# Editing an antibody Fv against UPF0235 protein W02_18180

The target is UPF0235 protein W02_18180, from unclassified Nitrospira.

Target sequence: MNHDMIVETEDGAVLRVQVQPRGSRTECVGRQGDALKIRTVSPPVDGMANEELIRFLASALTVPRAAVTIQSGSQSRQKRVKIRGVTAQYIAGRLIPKEREP

Starting heavy and light chains, each numbered sequentially: VH: QVQLVQSGAEVKKPGASVKVSCKASGYSSTVATFHWVRQAPGQGLEWMGEIFLGYDKTNYNEKFNTRVTMTRDTSTSTVYMELSSLRSEDTAVYYCVLRFKDYDDEILDYWGQGTTVTVSS VL: DIQLTQSPSFLSASVGDRVTITCSASTSLNYIEWYQQKPGKAPKLLIYTTDKLQSGVPSRFSGSGSGTEFTLTISSLQPEDFATYYCHQHYEGSITFGQGTKLEIK

Computed backbone of the complex, before any changes:
Amino acid sequence: MNHDMIVETEDGAVLRVQVQPRGSRTECVGRQGDALKIRTVSPPVDGMANEELIRFLASALTVPRAAVTIQSGSQSRQKRVKIRGVTAQYIAGRLIPKEREP
Amino acid sequence: QVQLVQSGAEVKKPGASVKVSCKASGYSSTVATFHWVRQAPGQGLEWMGEIFLGYDKTNYNEKFNTRVTMTRDTSTSTVYMELSSLRSEDTAVYYCVLRFKDYDDEILDYWGQGTTVTVSS
Amino acid sequence: DIQLTQSPSFLSASVGDRVTITCSASTSLNYIEWYQQKPGKAPKLLIYTTDKLQSGVPSRFSGSGSGTEFTLTISSLQPEDFATYYCHQHYEGSITFGQGTKLEIK
């Protein structure tokens, strides 16, 4: 359903991320095209923004920080992030808000 | 210090509903998840469902999907689990569990003291 | 749903023994967790992400495994280790616990 931004791999998944800087907190804010838009506090061109993103995703997905790596786009707002040890369905369930109520 | 304090024990008749509260304090993660886990007398642990605090997104064990509702009141830092159409096999201790990863890459999980729910005819 | 089957379901052992409990999964898993539960108490997380000790957990506890087979080992059993142990997974689809292994004093 919302798996066009998440590609399953043999040992995990790759998530497409669009960074939105100048936030008061790090959070998922929705879809931007084929990417998950994530607001960050740090500027997007600084190594600190990549570290912030990795820590956020590891926390939200309850995986080791080492399981989360920037696969491409380390100097870009558009990033591909590898998360090892989880499925695309798991990532979507945690990071993509559902539109309907129970 | 993270603390989870659950509401007191309940005795219910079959067909009734129960709503258990869990007040949480001392945590600051915006992506924490609350779980509800129950344990019938002499039995193992059974996961009932979760509420992800970032979006108040719920996922329920299919066994309970039509009978369980989990909600959150952010103003009181309290989560609730309501189980309807109670049966005698729902007699159990019900635990709330707060789970998140800290900045030291450690998974932290905190359990409430448990709430005994007894369903008897 | 992923089924977790623990072996043995019951174990009698003496202080000082080396104890191994296994958890077999119905499908390949990347991560498993281990809980300890004493009577009348809530479970306590011992091991997360297969082999990482929770803060405050003694080093005599260790976790290992991959694929469908995982183990919890207590290298030298202490009096406070007599409890019921559960394996648990939270990362692959459904969320499940093993049926438990009760460890008692011989």
């Amino acid at each position: 359903m919302n798996h066009d931004m998440i590609v399953e791999t043999e040992d995990g998944a790759v998530l497409r991320v669009q960074v939105q800087p100048r936030g008061s907190r790090t959070e998922c804010v929705g879809r931007q095209g084929d990417a998950l838009k994530i607001r960050t506090v740090s500027p997007p061109v600084d190594g600190m923004a990549n570290e912030e993103l990795i820590r956020f995703l590891a926390s939200a997905l309850t995986v080791p920080r080492a399981a989360v790596t920037i696969q491409s786009g380390s100097q870009s707002r558009q990033k591909r992030v590898k998360i090892r040890g989880v499925t695309a369905q798991y990532i979507a369930g945690r990071l993509i808000p559902k539109e309907r109520e129970p | 210090q993270v603390q989870l304090v659950q509401s007191g024990a309940e005795v219910k008749k079959p067909g009734a509903s129960v709503k258990v509260s869990c007040k949480a304090s001392g945590y600051s993660s915006t992506v924490a998840t609350f779980h509800w886990v129950r344990q019938a007398p002499g039995q193992g642990l059974e996961w009932m469902g979760e509420i992800f605090l970032g979006y108040d997104k719920t996922n329920y064990n299919e066994k309970f999907n039509t009978r369980v509702t989990m909600t959150r009141d952010t103003s009181t830092s309290t989560v609730y689990m309501e189980l309807s159409s109670l049966r005698s096999e729902d007699t159990a201790v019900y635990y709330c569990v707060l789970r998140f990863k800290d900045y030291d890459d450690e998974i932290l999980d905190y359990w409430g003291q448990g709430t005994t729910v007894t369903v008897s005819s | 749903d992923i089924q977790l089957t623990q072996s043995p379901s019951f174990l009698s052992a003496s202080v000082g023994d080396r104890v191994t409990i296994t958890c077999s999964a119905s499908t390949s898993l990347n991560y498993i967790e281990w809980y300890q539960q004493k009577p009348g108490k809530a479970p306590k997380l011992l091991i997360y992400t297969t082999d990482k000790l929770q803060s405050g957990v003694p080093s005599r506890f260790s976790g290992s495994g991959s694929g469908t087979e995982f183990t919890l080992t207590i290298s030298s059993l202490q009096p406070e280790d007599f409890a019921t142990y559960y394996c648990h997974q939270h990362y692959e689809g459904s969320i499940t616990f093993g049926q438990g292994t009760k460890l008692e004093i011989k």

Every structure, gain, loss and neutral result here is a computational estimate, not a measurement.

## Light-chain CDR-L3

Q: Light p.Gly93Leu replaces a glycine with no stable target contact. Is binding preserved in this mutant?

A: Preserved and improved, by prediction, so the edit is carried forward. Light Leu93 rests against target Gln89, Tyr90 and Gly93, while heavy Thr30 and Asn59 gain hydrogen bonds to the target backbone. Leucine probably covers helix surface that glycine cannot reach.

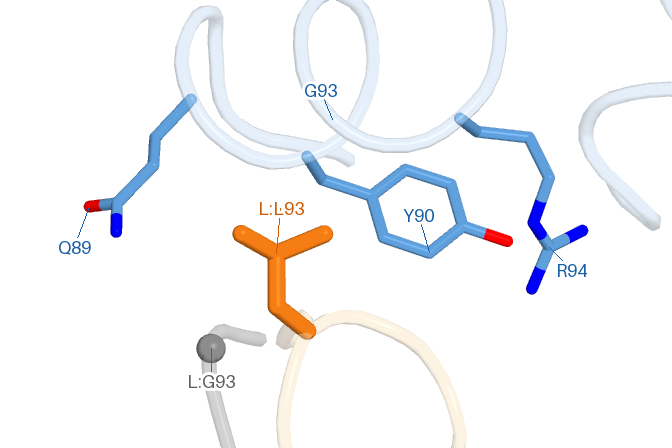
Light p.Gly93Leu, with the old residue in gray, the new in orange, and target Gln89, Tyr90, Gly93 and Arg94 in blue. Only one of the repeated predictions is pictured each time, with dashes for its possible hydrogen bonds; some don't hold up in repeat predictions, and the text doesn't count them.

Q: Light Tyr91 hydrogen-bonds to the backbone of target Thr62 and touches target Val63 and Val86. Does light p.Tyr91Gln help or harm binding?

A: It is predicted to help, and joins light Leu93 in the running best. Light Gln91 lies against target Gly85 and Val86 and bonds backbone to backbone with target Thr87. The light Leu93 backbone now bonds to target Gln89, and heavy Thr33 and Ile107 meet target Arg94 and Thr62 respectively, though heavy Thr30 loses its bond. The slimmer side chain may let the loop settle closer.

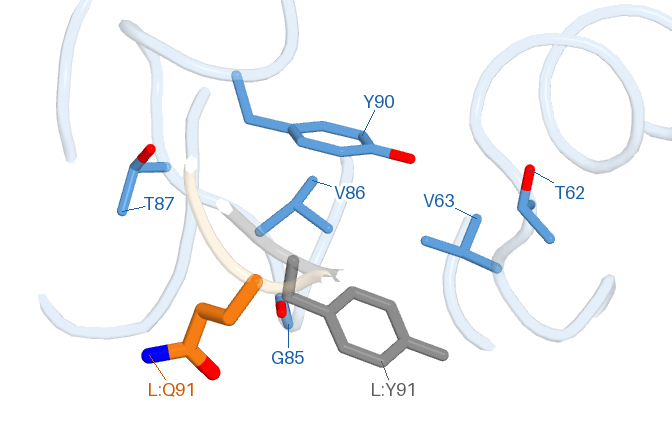
Light p.Tyr91Gln with target Thr62, Val63, Gly85, Val86 and Thr87.

## The heavy chain around target Arg94

Q: Heavy Glu50 forms a salt bridge with target Arg94. Does heavy p.Glu50Asp make a better binder?

A: No, a worse one, as modelled. The bridge survives, but heavy Lys57 loses its hydrogen bonds to the backbone of target Ala92, Gly93 and Ile96. Holding the bridge with a shorter acid may pull its surroundings out of position.

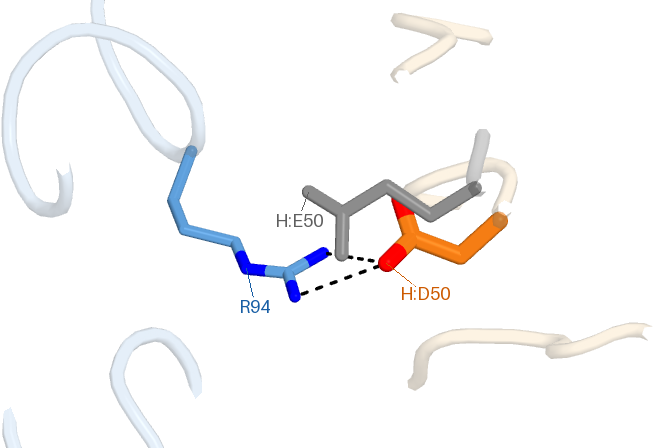
Heavy p.Glu50Asp with target Arg94.

Q: Heavy Thr33 sits against target Arg94. Would the heavy p.Thr33Ile mutant outcompete the running best?

A: No, it is expected to lose by a wide margin. Isoleucine still meets the arginine, but heavy Phe52 parts from target Ala60, and heavy Tyr55 loses its packing and hydrogen bond with target Leu95. The extra bulk plausibly displaces these aromatics.

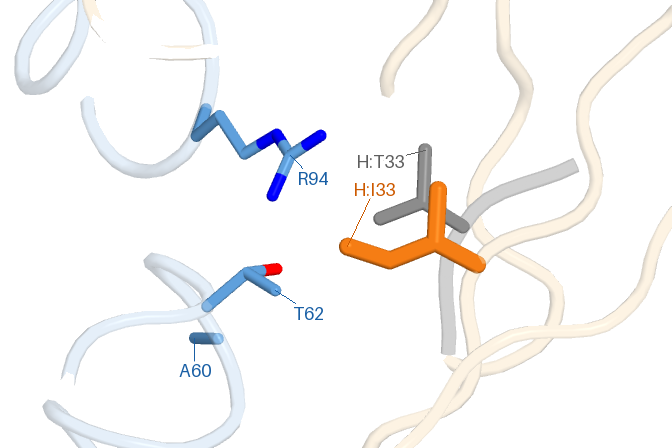
Heavy p.Thr33Ile with target Ala60, Thr62 and Arg94.

Q: Heavy p.Thr33Asn replaces the same threonine beside target Arg94. Gain, loss or no change?

A: A large predicted loss. Asparagine only grazes the arginine. Although hydrogen bonds appear elsewhere, heavy Val31 and Phe52 leave target Ala60, and heavy Lys57 loses its bond to target Ala92. Both replacements together suggest that threonine's compact shape matters more than polarity alone.

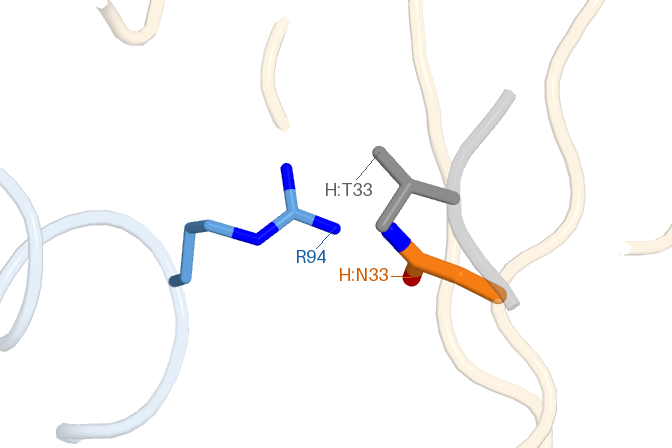
Heavy p.Thr33Asn with target Arg94.

## Along target Thr62 to Arg65

Q: Heavy Asp105 touches target Pro64 and Arg65 and hydrogen-bonds to the latter's backbone. Can heavy p.Asp105Leu be regarded as beneficial?

A: No, it is predicted to be highly detrimental. The mutant cannot be placed reliably on the target, so its contacts are unknown. Leucine's side chain cannot accept a hydrogen bond, which may be the cause.

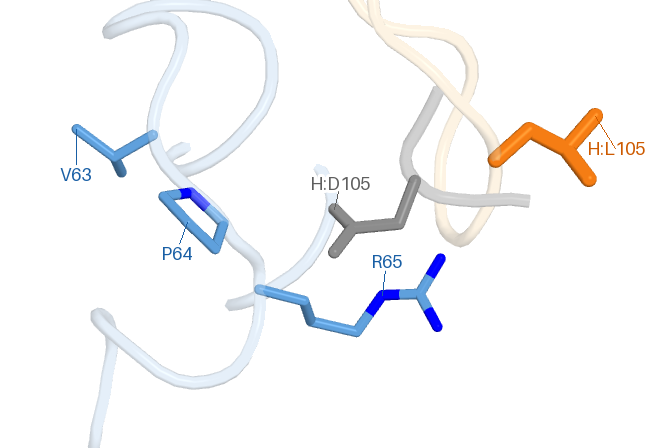
Heavy p.Asp105Leu, laid onto the earlier design's pose, with target Val63, Pro64 and Arg65.

Q: Heavy p.Asp105Val replaces that same aspartate at target Pro64 and Arg65. Is binding preserved?

A: No, computed binding is greatly reduced. Valine makes no lasting contact, and the hydrogen bonds from heavy Lys101 to target Val63 and heavy Tyr103 to target Arg65 disappear. Both nonpolar mutants suggest that aspartate anchors CDR-H3 at the start of a target helix, where exposed backbone amides suit an acid.

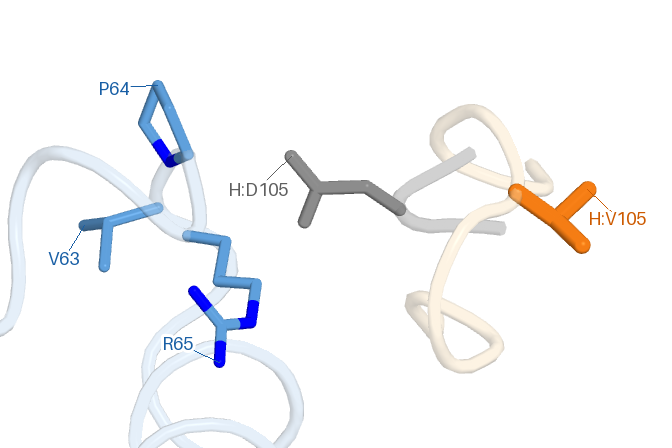
Heavy p.Asp105Val with target Val63, Pro64 and Arg65.

Q: Light His90 touches target Thr62 and hydrogen-bonds to its backbone. Plainly, does light p.His90Tyr help or harm?

A: Neither, really, in the prediction, so histidine stays. Tyrosine keeps both interactions and reaches target Tyr90, while light Tyr31 gains contacts with target Val63 and Arg84. The contacts do not explain why these additions bring no benefit.

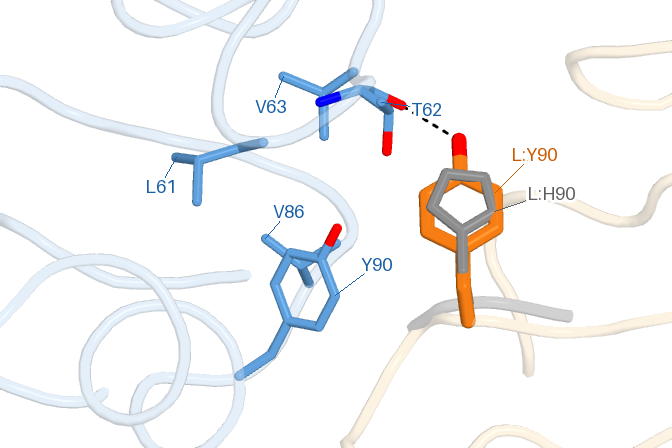
Light p.His90Tyr with target Leu61, Thr62, Val63, Val86 and Tyr90.

Q: Heavy Lys101 lies along target Ala58, Ser59, Thr62 and Val63, hydrogen-bonding to the valine's backbone. Does heavy p.Lys101Phe make a better binder?

A: No, it is predicted to make a worse one. Phenylalanine touches target Thr62, Val63 and Pro64, and its backbone bonds to target Ser59, but the bond to the valine is gone. Heavy Lys57 and Ile107 also lose contacts. A rigid ring probably cannot match lysine's flexible reach and polar tip.

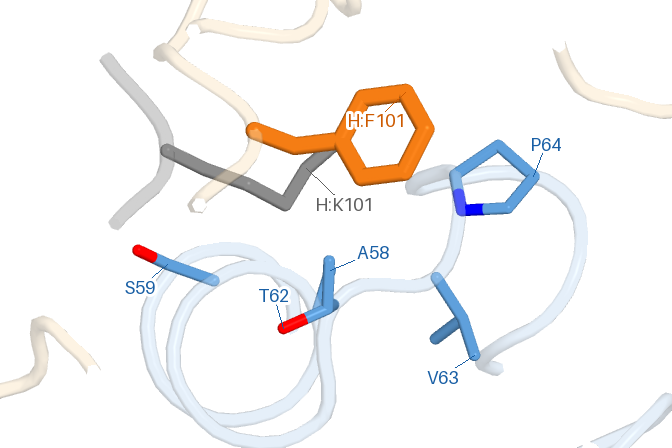
Heavy p.Lys101Phe with target Ala58, Ser59, Thr62, Val63 and Pro64.

## Beside target Arg94 and Arg65

Q: Heavy His35 only brushes target Arg94. Would the heavy p.His35Glu mutant outcompete the running best?

A: Plausibly not; they are modelled as evenly matched, and the edit is dropped. Glutamate also just brushes the arginine, while light His90 gains a hydrogen bond to target Tyr90. The acid seems poorly placed for a salt bridge.

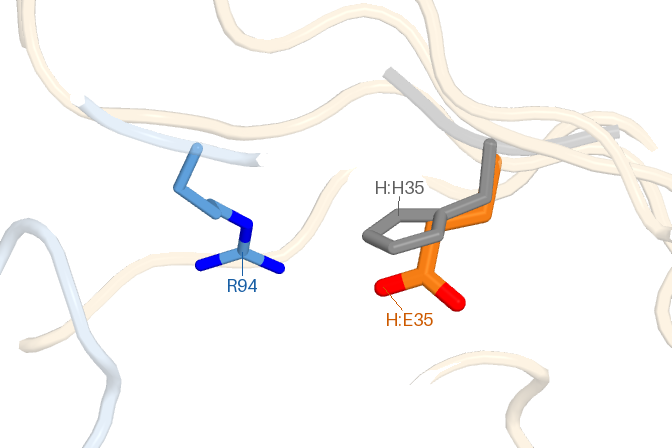
Heavy p.His35Glu with target Arg94.

Q: Heavy Phe52 nestles against target Ala60, Arg94 and Leu95. Gain, loss or no change from heavy p.Phe52Tyr?

A: A predicted loss. Tyrosine retains only the arginine contact, and heavy Thr33 loses its own contact there. The added hydroxyl may be too bulky or polar for this largely nonpolar niche.

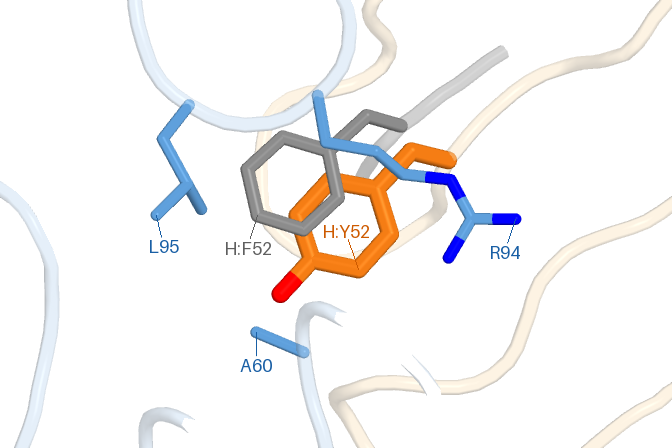
Heavy p.Phe52Tyr with target Ala60, Arg94 and Leu95.

Q: Heavy Asp104 makes glancing contact with target Arg65. Is heavy p.Asp104Ala beneficial for engaging the target?

A: No, it is computed to be inconsequential and is not kept. Alanine has no persistent contact, while heavy Tyr55 gains a bond to the backbone of target Ile96. Unlike heavy Asp105, this acid appears dispensable.

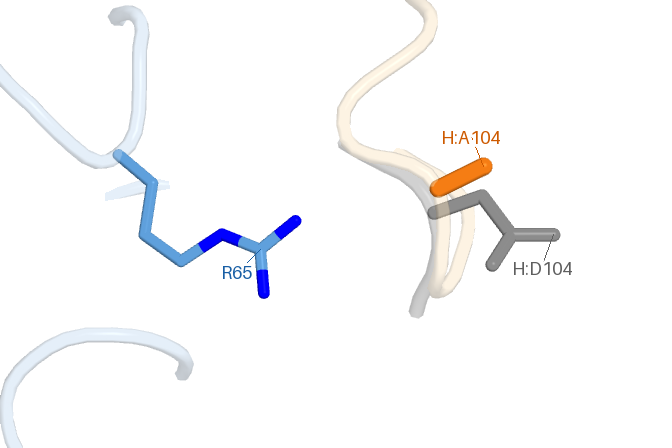
Heavy p.Asp104Ala with target Arg65.

## Along target Gly85 to Leu95

Q: Light Gln91 touches target Gly85 and Val86 and shares a backbone hydrogen bond with target Thr87. Is binding preserved with light p.Gln91Trp?

A: No, predicted binding is reduced. Tryptophan keeps only target Val86. Light Asn30 and His90 gain hydrogen bonds, but light Leu93 loses its bond to target Gln89, and heavy Thr33 and Phe52 lose some packing. Like the original tyrosine, a large ring may keep the backbones apart.

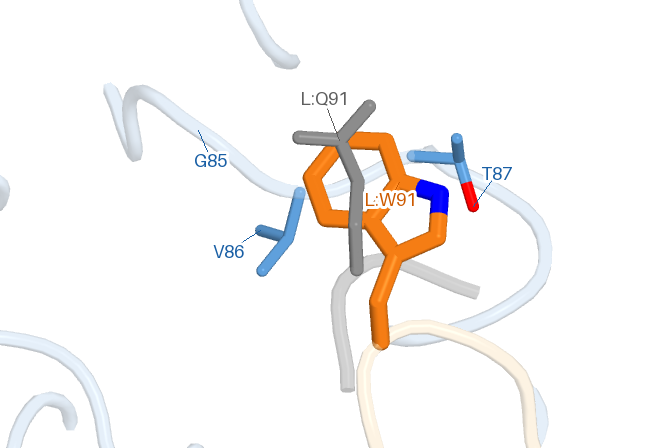
Light p.Gln91Trp with target Gly85, Val86 and Thr87.

Q: Heavy p.Phe52Asn removes the ring that meets target Ala60, Arg94 and Leu95. Does it help or harm?

A: It harms predicted binding severely. Asparagine scarcely reaches the arginine, heavy Thr33 loses its packing there, and heavy Lys57 loses bonds to target Ala92 and Gly93. Given the tyrosine result too, the site appears to favor a plain nonpolar ring.

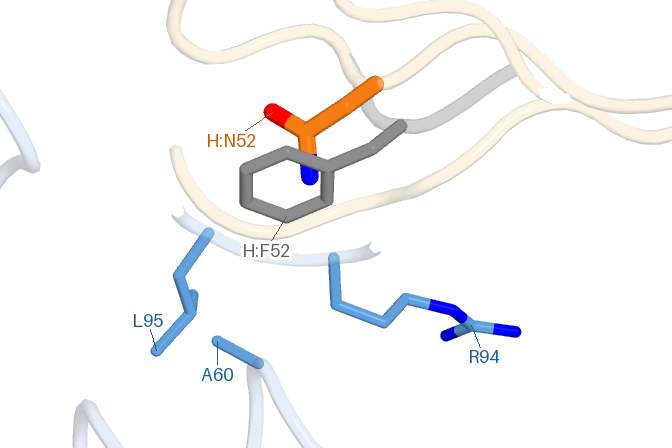
Heavy p.Phe52Asn with target Ala60, Arg94 and Leu95.

Q: Heavy Asn59 touches target Gly93 and hydrogen-bonds to its backbone. Does heavy p.Asn59Thr make a better binder?

A: No, it is modelled as about the same, so asparagine stays. Threonine keeps the hydrogen bond without the packing, suggesting that this packing contributes little.

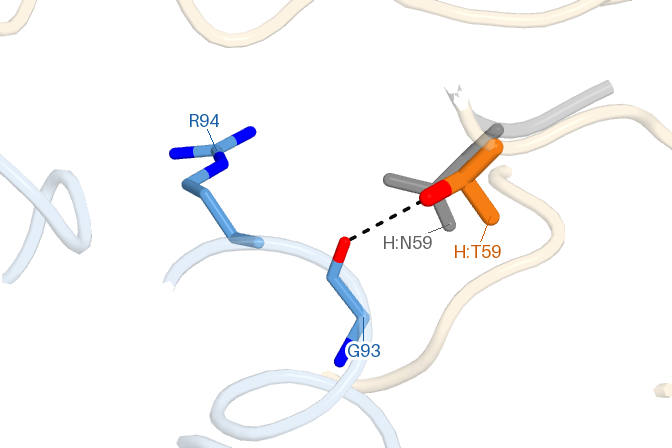
Heavy p.Asn59Thr with target Gly93 and Arg94.

Q: Light Asn30 rests on target Gly85. Would the light p.Asn30Ile mutant outcompete the running best?

A: Yes, it is expected to, and the edit is kept. Isoleucine holds that contact and adds target Asp11 and Arg84, though light Leu93 slips off target Gly93. Its branched side chain probably covers the nonpolar portions of those charged residues.

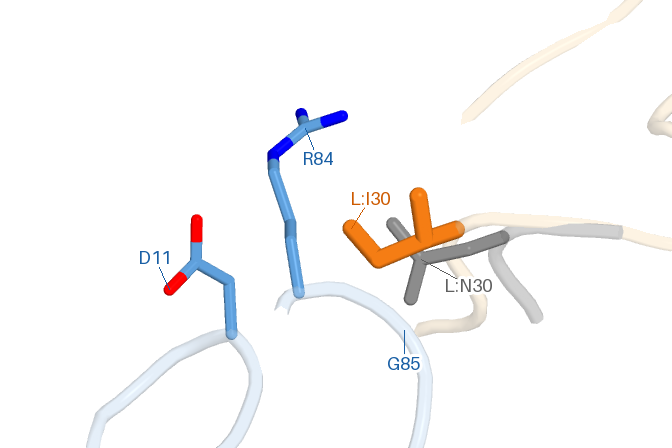
Light p.Asn30Ile with target Asp11, Arg84 and Gly85.

## The whole interface

The overall best design carries light p.Gly93Leu, p.Tyr91Gln and p.Asn30Ile, with the heavy chain unchanged. It is predicted to bind far better than the start, through a confidently modelled interface.

Final sequences: VH: QVQLVQSGAEVKKPGASVKVSCKASGYSSTVATFHWVRQAPGQGLEWMGEIFLGYDKTNYNEKFNTRVTMTRDTSTSTVYMELSSLRSEDTAVYYCVLRFKDYDDEILDYWGQGTTVTVSS VL: DIQLTQSPSFLSASVGDRVTITCSASTSLIYIEWYQQKPGKAPKLLIYTTDKLQSGVPSRFSGSGSGTEFTLTISSLQPEDFATYYCHQHQELSITFGQGTKLEIK

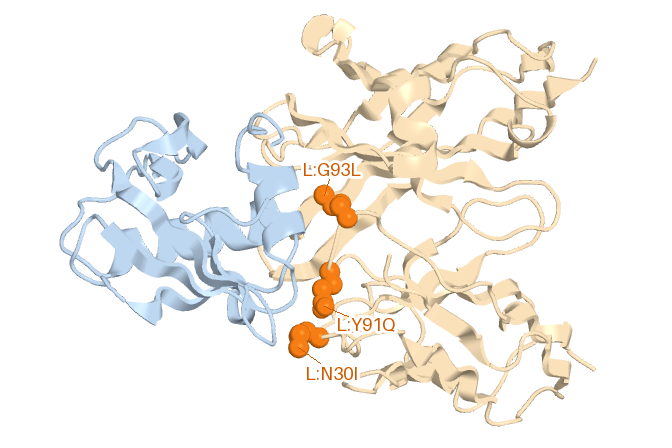
The final complex, with the target pale blue, the binder pale orange and the side chains that differ from the start as orange spheres.

On the light chain, the predictions favor aliphatic side chains at positions 30 and 93, against target Arg84–Gly85 and Tyr90 respectively. At light 91 they favor a slender glutamine over large rings, with the backbone bonded to target Thr87.

On the heavy chain, they favor compact Thr33, the longer acid Glu50 and nonpolar Phe52 around target Arg94, with heavy Tyr55 and Lys57 bonding to the nearby target backbone. Flexible heavy Lys101 and acidic heavy Asp105 hold the backbone of target Val63 and Arg65.

The predictions disfavor larger residues at heavy 33, a shorter acid at heavy 50, added polarity at heavy 52, a ring at heavy 101 and nonpolar residues at heavy 105. The edits tried at heavy 35, 59 and 104 and light 90 make little predicted difference, so an extra contact alone does not promise a gain.